Substitutions in a nanobody designed against a Macrostomum lignano protein-serine/threonine phosphatase

Target, protein-serine/threonine phosphatase from Macrostomum lignano: MIQHKVGRQNDRVVFAESLSRGLQIVVDMPCNKVLDRLYVGSIETLTPYYLTLYNIRQIVSVSDCGEGYEELVHTTMHNPATGEDLPLLQYYVGDLTKSQISMHFDSCALFTHHGRVHDKNVLVHCNQGVSRSPAIVTAYLMCLADDMELVEILQALKVMRSKININTAFISQLLDFKTKWARKVWSNIKYELGDWWKVGLDRSRLERYSKRFVERGLQLQEMPEIQRCQNQDE

Starting nanobody (VHH), numbered sequentially along the chain: QVQLQESGGGLVQAGGSLRLSCAASGSISIFYAPGWYRQAPGKEREFVAAISFREGTAYADSVKGRFTISRDNAKNTVYLQMNSLKPEDTAVYYCAVQSILIPNARYWGQGTQVTVSS

The two are predicted to dock like this:
Amino acid sequence: MIQHKVGRQNDRVVFAESLSRGLQIVVDMPCNKVLDRLYVGSIETLTPYYLTLYNIRQIVSVSDCGEGYEELVHTTMHNPATGEDLPLLQYYVGDLTKSQISMHFDSCALFTHHGRVHDKNVLVHCNQGVSRSPAIVTAYLMCLADDMELVEILQALKVMRSKININTAFISQLLDFKTKWARKVWSNIKYELGDWWKVGLDRSRLERYSKRFVERGLQLQEMPEIQRCQNQDE
Amino acid sequence: QVQLQESGGGLVQAGGSLRLSCAASGSISIFYAPGWYRQAPGKEREFVAAISFREGTAYADSVKGRFTISRDNAKNTVYLQMNSLKPEDTAVYYCAVQSILIPNARYWGQGTQVTVSS
């Protein structure tokens, strides 16, 4: 039995499908495009089908290590559909108020930017794509678009992926990162990559989606404390 | 490629302190994530501490509050300050750097012995 549902989320597509004209099938996408060559999503994106569909060639994987320490491991993931081994930066951090999600914002930003300027579609994912991977993406965007406020970036992301709801402790760490570190981190990324950082990356999508959020009268009204309680493994 | 040299190990009484150093042959810039690991006799190598380029720190639960990782970028050196040492801390301590951009590229020092007597 094919279950159908009309999506209420801004980025959902509603399908009409089957021999019966009254049936609708809503396909929830496991990831969503943020910018050219940048995607944010859930672990469901890590299938040969979706990796190939979105041409994902580089991955930041944010997962719970169960022990609580913030370790970073760079390895590879094999896509059997293409035969390719994809760079995989594994970031072990929990979706908890005590977690130091900001520990590796700089390394994740470097890895993500390097992939994008080398013409690779980069996926940043966690379990549900609600809190941890959006936080990692937000930190990178604050480096890239240092003239945008945190709230504007969050508004844009919410339109792009309506499930996004970053926990309050991570929001605090993002604000601290923006005020103290993002410009320094971006300067170091540019210095270390040399002229590669100058490859033009269009950020106009962020501005359009932030404006769309405001024009639609949407609100960042979730209580991060409530969402954290509901999202135990993400 | 990065070459790493640890120093500062030795014999110390329980409750004492040691400071380990890890000198890198070149810049351990934003391209590398340095950390400390240890291996006791008959056990697997385990994570101890890591430090990011912007000096964010992470620690294994067994050493939190007692150990402090730091770095001096001008000297291309990473440090591990070990306080309130216990016999359970006895191990060979290794400095390592994880390449951010090159997969499967983690570079190790030769290790330095830390022995904590009771």
């Amino acid at each position: 039995m094919i279950q159908h549902k009309v999506g209420r989320q801004n980025d959902r597509v509603v399908f009409a499908e089957s021999l019966s004209r009254g049936l609708q099938i809503v396909v929830d996408m496991p990831c969503n495009k943020v910018l050219d060559r940048l995607y944010v999503g859930s672990i469901e994106t890590l299938t040969p089908y979706y990796l190939t569909l979105y041409n994902i060639r580089q991955i930041v994987s944010v997962s719970d290590c169960g022990e609580g320490y913030e370790e970073l491991v760079h390895t590879t993931m094999h896509n059997p559909a293409t035969g390719e081994d994809l760079p995989l930066l594994q970031y072990y951090v929990g979706d908890l108020t005590k977690s130091q999600i900001s520990m590796h914002f700089d390394s994740c930003a470097l890895f993500t930017h390097h992939g994008r300027v080398h013409d690779k579609n980069v996926l940043v994912h966690c379990n549900q794509g609600v809190s941890r991977s959006p936080a990692i993406v937000t930190a990178y965007l604050m480096c890239l678009a240092d003239d945008m406020e945190l709230v504007e970036i969050l508004q844009a992301l919410k339109v792009m992926r309506s499930k996004i709801n970053i926990n309050t402790a991570f929001i605090s760490q993002l604000l601290d990162f923006k005020t103290k570190w993002a410009r320094k981190v971006w300067s170091n990324i540019k210095y270390e990559l040399g002229d590669w950082w100058k490859v033009g990356l269009d950020r106009s999508r962020l501005e359009r989606y932030s404006k769309r959020f405001v024009e639609r009268g949407l609100q960042l009204q979730e209580m991060p404390e409530i969402q954290r309680c509901q999202n135990q493994d993400e | 490629q990065v070459q790493l040299q640890e120093s500062g190990g030795g014999l110390v009484q329980a409750g004492g302190s040691l400071r380990l150093s890890c000198a890198a042959s070149g810049s351990i810039s934003i391209f590398y994530a340095p950390g400390w690991y240890r291996q006791a006799p008959g056990k697997e190598r385990e994570f101890v501490a890591a430090i990011s380029f912007r000096e964010g720190t992470a620690y294994a639960d067994s050493v939190k509050g007692r150990f402090t990782i730091s770095r001096d970028n001008a000297k291309n050196t990473v440090y591990l300050q070990m306080n309130s040492l216990k016999p359970e801390d006895t191990a060979v301590y290794y400095c390592a750097v994880q390449s951010i951009l090159i997969p499967n590229a983690r570079y190790w020092g030769q290790g330095t012995q830390v022995t904590v007597s009771s």

All structures and binding outcomes described here were computed, not measured.

(1) P103F, in CDR3 of the starting nanobody, was predicted to be strongly deleterious. Binder Pro103 had rested against His74 and Thr76 of a target strand, whereas the variant could not be placed reliably on the target. The rigid proline may have shaped the loop so that its neighbours could hydrogen-bond to His74, or the phenyl ring may have been too large for the site. The starting design remained the template, the best design so far and the basis for the next variant.

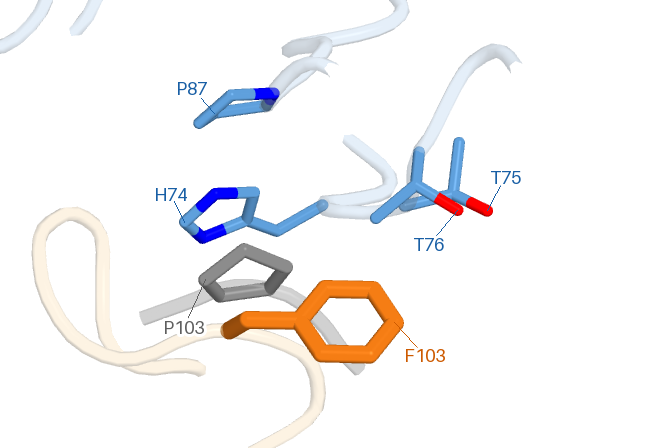
P103F is shown with the old side chain in gray, the new one in orange, and target His74, Thr75, Thr76 and Pro87 in blue. The close-ups each come from a single predicted structure, whose polar contacts are dashed; a bond that most other predictions lack is treated as absent in the text.

(2) S99G, also in CDR3, was predicted to bind far worse and was discarded. The backbone of binder Ser99 had hydrogen-bonded to target His74, which Gly99 only grazed. Glycine retains the backbone groups needed for that bond, so the effect was probably indirect, with added flexibility unsettling the loop.

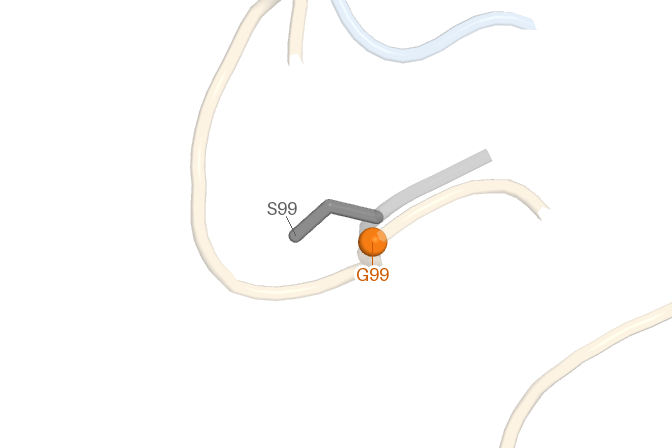
S99G is shown with no target residue near enough to be drawn.

(3) A33V+F53W was predicted to be beneficial and became the template. In CDR1, Ala33 had made no consistent contact, whereas Val33 reached target His104. In CDR2, Phe53 had lain against target Asn188, and the larger indole of Trp53 also covered Lys184 and Val185 in the same helical region. Binder Arg54 gained contact with target Asp106, while binder Ser52 lost its packing against target Met103. Greater buried surface was a plausible explanation, but neither substitution could be credited individually.

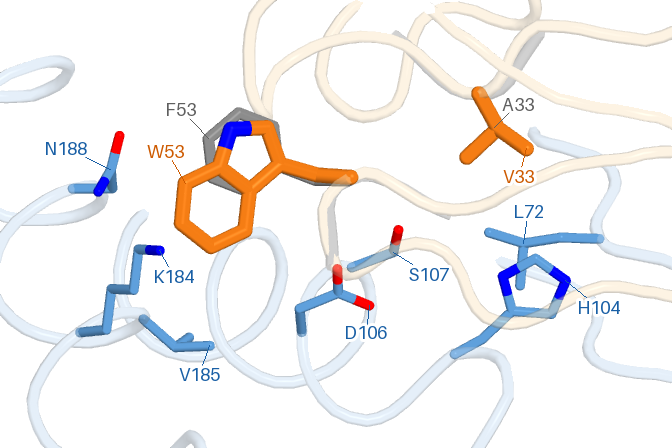
A33V+F53W is shown with target residues including His104, Lys184, Val185 and Asn188.

(4) T57I+Q98R was expected to reduce affinity sharply and was not retained. In CDR2, Thr57 had only brushed target Met103, while Ile57 made a backbone hydrogen bond to target Gln100. In CDR3, Gln98 had contacted target Val73; Arg98 instead formed a salt bridge with Glu71, lay against Leu72 and hydrogen-bonded to its backbone. Elsewhere, binder Phe31 gained contacts with target Asp106, Asn188 and Ile189, but binder Ile30, Ser52 and Trp53 lost interactions with target Glu192, Met103 and Val185, respectively. Accommodating the long, charged arginine may have shifted the wider interface, although its effect was not isolated.

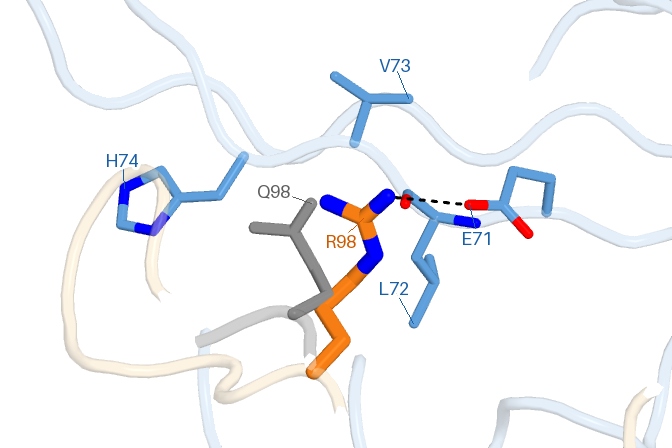
Q98R is shown with target Glu71, Leu72, Val73 and His74.

(5) W53F+T57R was predicted to be neutral, and the template was unchanged. Restoring phenylalanine in CDR2 gave up target Lys184 and Val185, kept Asn188 and added a backbone hydrogen bond to Asp106. Binder Arg57 replaced a marginal contact with target Met103 by a backbone hydrogen bond to Gln100. Either the substitutions offset each other or the extra reach of tryptophan mattered little.

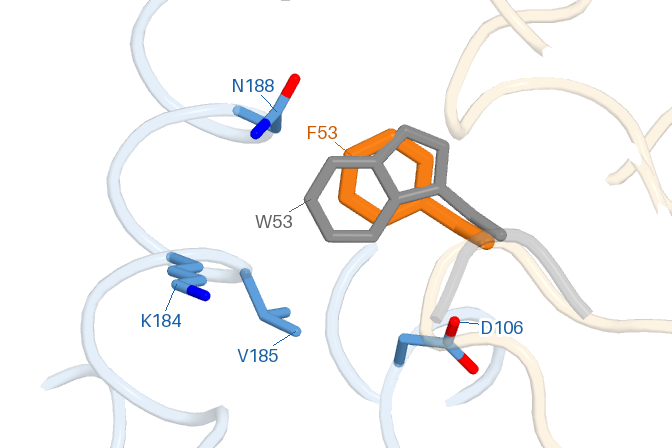
W53F is shown with target Asp106, Lys184, Val185 and Asn188.

(6) T57M left predicted binding about the same and was not adopted. Where binder Thr57 had scarcely reached target Met103, Met57 hydrogen-bonded through its backbone to Gln100. Isoleucine and arginine had made the same bond, suggesting that it did not depend on any particular side chain.

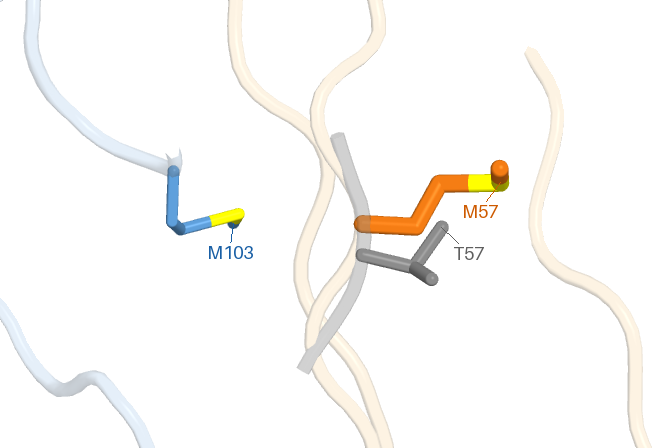
T57M is shown beside target Met103.

(7) Q98L gave a better predicted binder, which became the template. Binder Gln98 had leaned on target Val73, whereas Leu98 packed against Leu72. Binder Ser99 regained its backbone hydrogen bond to target His74, and binder Val33 lost contact with target His104. A nonpolar side chain probably suited this hydrophobic stretch better than a polar amide, a reading consistent with the poor outcome of the Arg98 variant.

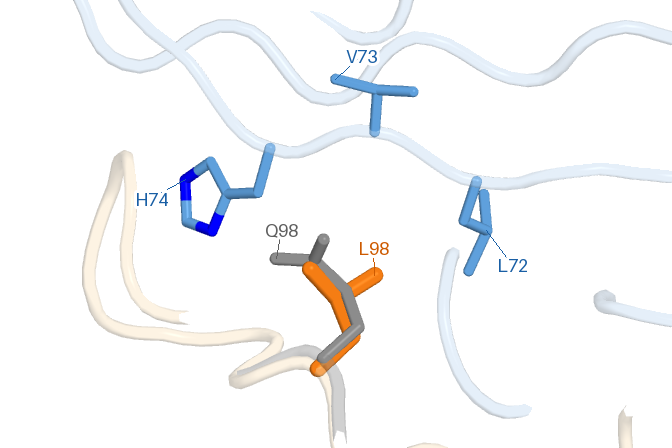
Q98L is shown with target Leu72, Val73 and His74.

(8) T57S was predicted to be neutral, so threonine was kept. In this template, binder Thr57 already made the backbone hydrogen bond to target Gln100, and Ser57 preserved it. The methyl group of threonine appeared dispensable, as expected of a main-chain contact.

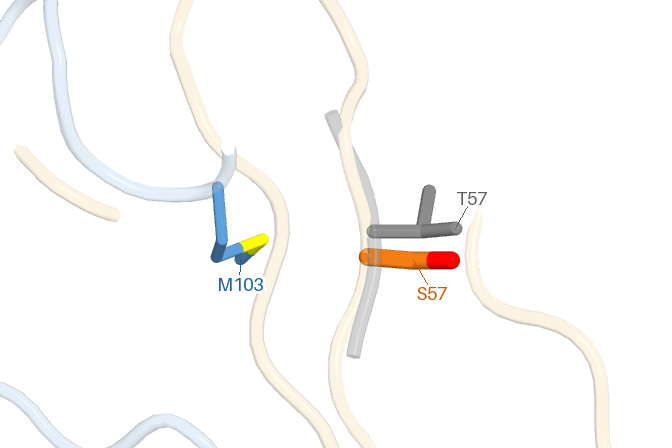
T57S is shown beside target Met103.

(9) I30V, in CDR1, was expected to leave affinity essentially unchanged and was not carried forward. Binder Ile30 had touched target Leu110, Asn188 and Glu192; Val30 kept the first two and exchanged Glu192 for Asp106. Binder Val33 also recovered its contact with target His104. This helical surface seemed to accept either branched aliphatic residue.

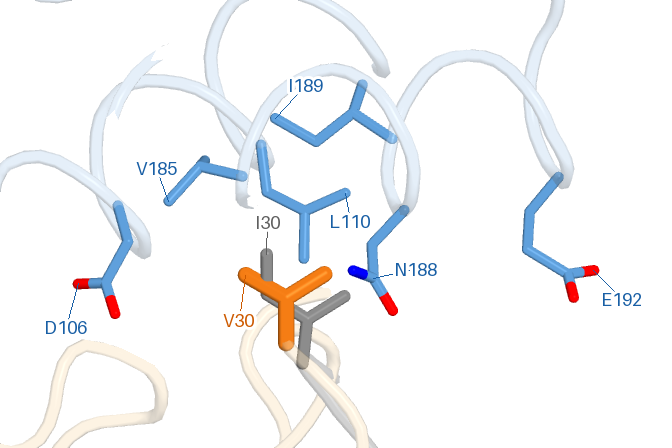
I30V is shown with target residues including Asp106, Leu110, Asn188 and Glu192.

(10) R54T, in CDR2, was expected to enhance affinity and was taken into the template. Binder Arg54 had hydrogen-bonded to target Ser102 and lain against Ser102, Asp106, Phe177 and Trp181. Thr54 retained only the packing against Asp106 and Trp181 and an existing backbone hydrogen bond to Asp106. However, binder Ile30 now reached target Asp106, and binder Glu55 reached target Trp181. A compact, uncharged residue may have let its neighbours settle closer while avoiding the cost of confining a flexible, charged arginine.

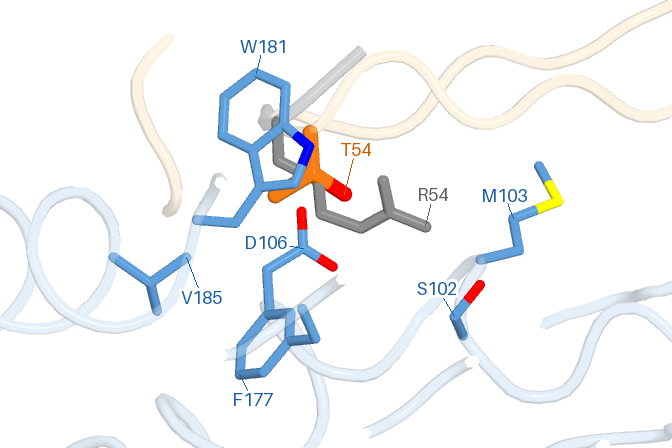
R54T is shown with target residues including Ser102, Asp106, Phe177 and Trp181.

(11) T54I+I100T was predicted to bind about as well as the template and was set aside. Binder Ile54 kept the interactions of threonine and added target Phe177. In CDR3, Thr100 preserved the backbone hydrogen bond to target His74 and the contact with Ser107, but lost the hydrophobic packing of isoleucine against Leu110 and Phe111. Binder Ser29 also parted from target Glu192. A gain at one position could have masked a loss at the other, or both could have been unimportant.

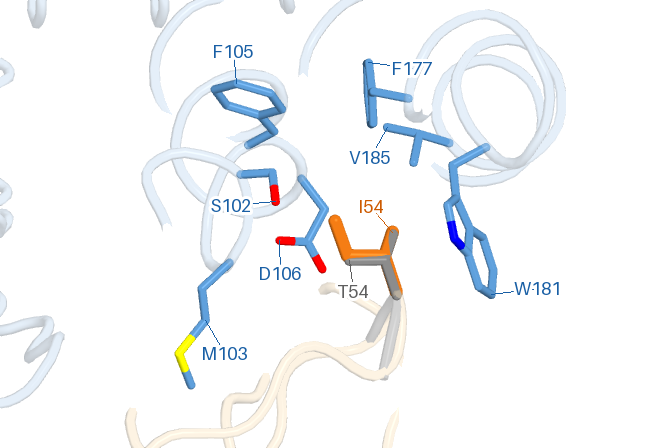
T54I is shown with target residues including Asp106, Phe177 and Trp181.

(12) F31Y+S99E was predicted to be neutral and was not retained. In CDR1, Tyr31 still contacted target Leu110 and Glu192 and added a hydrogen bond to the Glu192 backbone, but lost Leu193. Binder Glu99 gave up the backbone hydrogen bond to target His74, leaving only a faint contact. Binder Leu101 gained target Phe111, while binder Ser29 and Asn104 lost interactions with target Glu192 and Thr75, respectively. Unless tyrosine compensated, the loss of the His74 bond was unlikely to explain the earlier S99G result by itself.

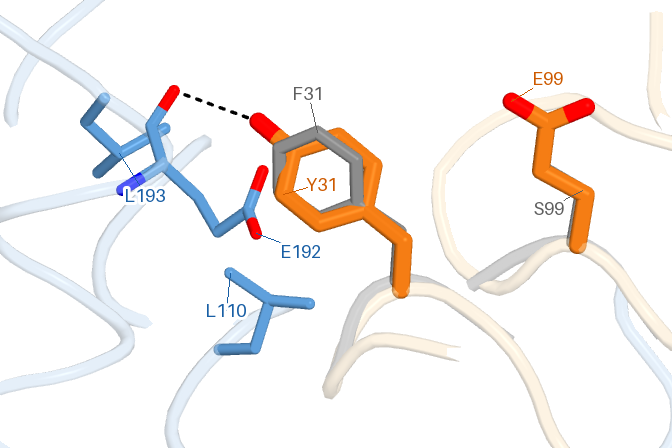
F31Y+S99E is shown with target Leu110, Glu192 and Leu193.

(13) L101I, in CDR3, made no appreciable difference to predicted binding, and leucine was kept. Both isomers rested against target Leu110 and His114, suggesting that this helical patch was insensitive to where the side chain branched.

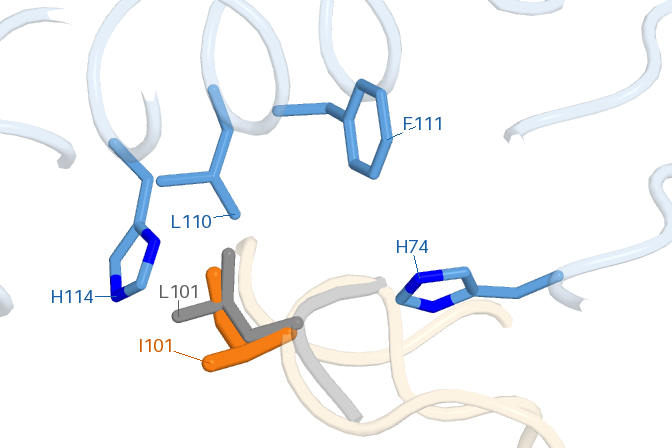
L101I is shown with target His74, Leu110, Phe111 and His114.

(14) V33L gave a comparable predicted binder and did not replace the template. Binder Val33 had contacted target His104, whereas the longer Leu33 met Leu72 instead. One packing contact had apparently been traded for another of similar value.

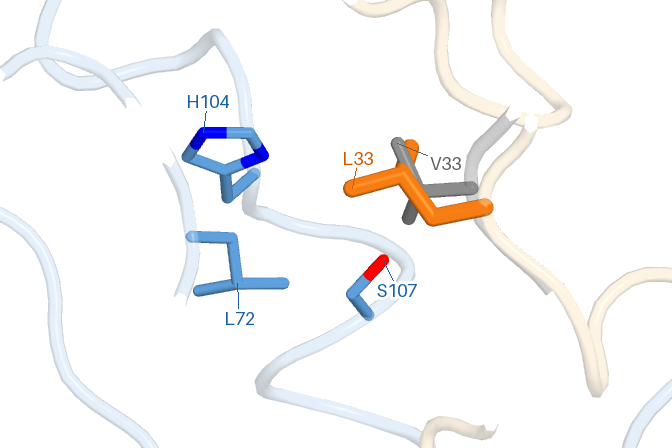
V33L is shown with target Leu72, His104 and Ser107.

(15) A50D+T54D made predicted binding far weaker and was rejected. In CDR2, Ala50 had sat at the edge of target Met103, and Thr54 had engaged Asp106 and Trp181. The variant yielded no dependable binding arrangement, so its contacts could not be assigned. Repulsion between binder Asp54 and target Asp106, or burial of a charge at binder position 50, could each have been responsible.

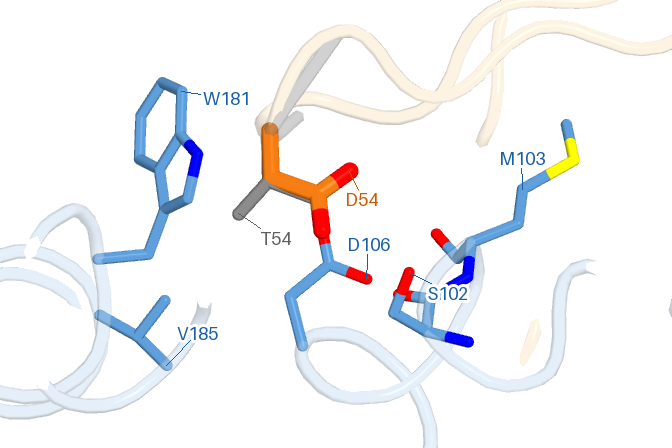
T54D is shown superimposed on the template's pose, with target residues including Met103, Asp106 and Trp181.

The best design overall carried A33V+F53W+R54T+Q98L. It was predicted to bind far better than the starting nanobody, and its interface was modelled with confidence.

Final sequence: QVQLQESGGGLVQAGGSLRLSCAASGSISIFYVPGWYRQAPGKEREFVAAISWTEGTAYADSVKGRFTISRDNAKNTVYLQMNSLKPEDTAVYYCAVLSILIPNARYWGQGTQVTVSS

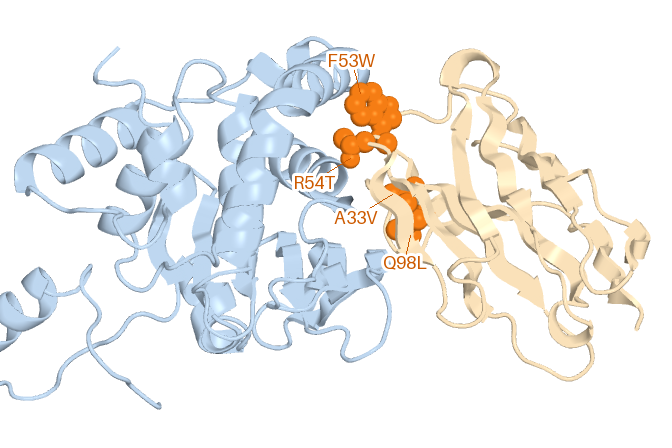
The final complex is shown with the target in pale blue, the binder in pale orange and the side chains of A33V+F53W+R54T+Q98L as orange spheres.

Taken together, the predictions favored a binder whose CDR3 backbone hydrogen-bonded to the target strand at His74, through binder residues 99, 100, 102 and 104. Proline at binder position 103 and a residue other than glycine at 99 appeared to support this arrangement, and nonpolar leucine was preferred at 98, beside target Leu72. Binder Ile30, Phe31, Ile100 and Leu101 covered the helical surface around target Leu110. Exchanges between similar aliphatic residues were tolerated at binder positions 30, 33 and 101.

In CDR2, the predictions favored compact, uncharged threonine over arginine at position 54, against target Asp106 and Trp181. An aromatic residue at binder position 53 lay on target Asn188, with no isolated evidence that tryptophan was required, while position 57 acted through its backbone and accepted varied side chains. The predictions argued against P103F and S99G individually, and against T57I+Q98R and A50D+T54D as pairs, both of which brought new charge close to hydrophobic target residues. Additional salt bridges or hydrogen bonds did not in themselves ensure stronger predicted binding.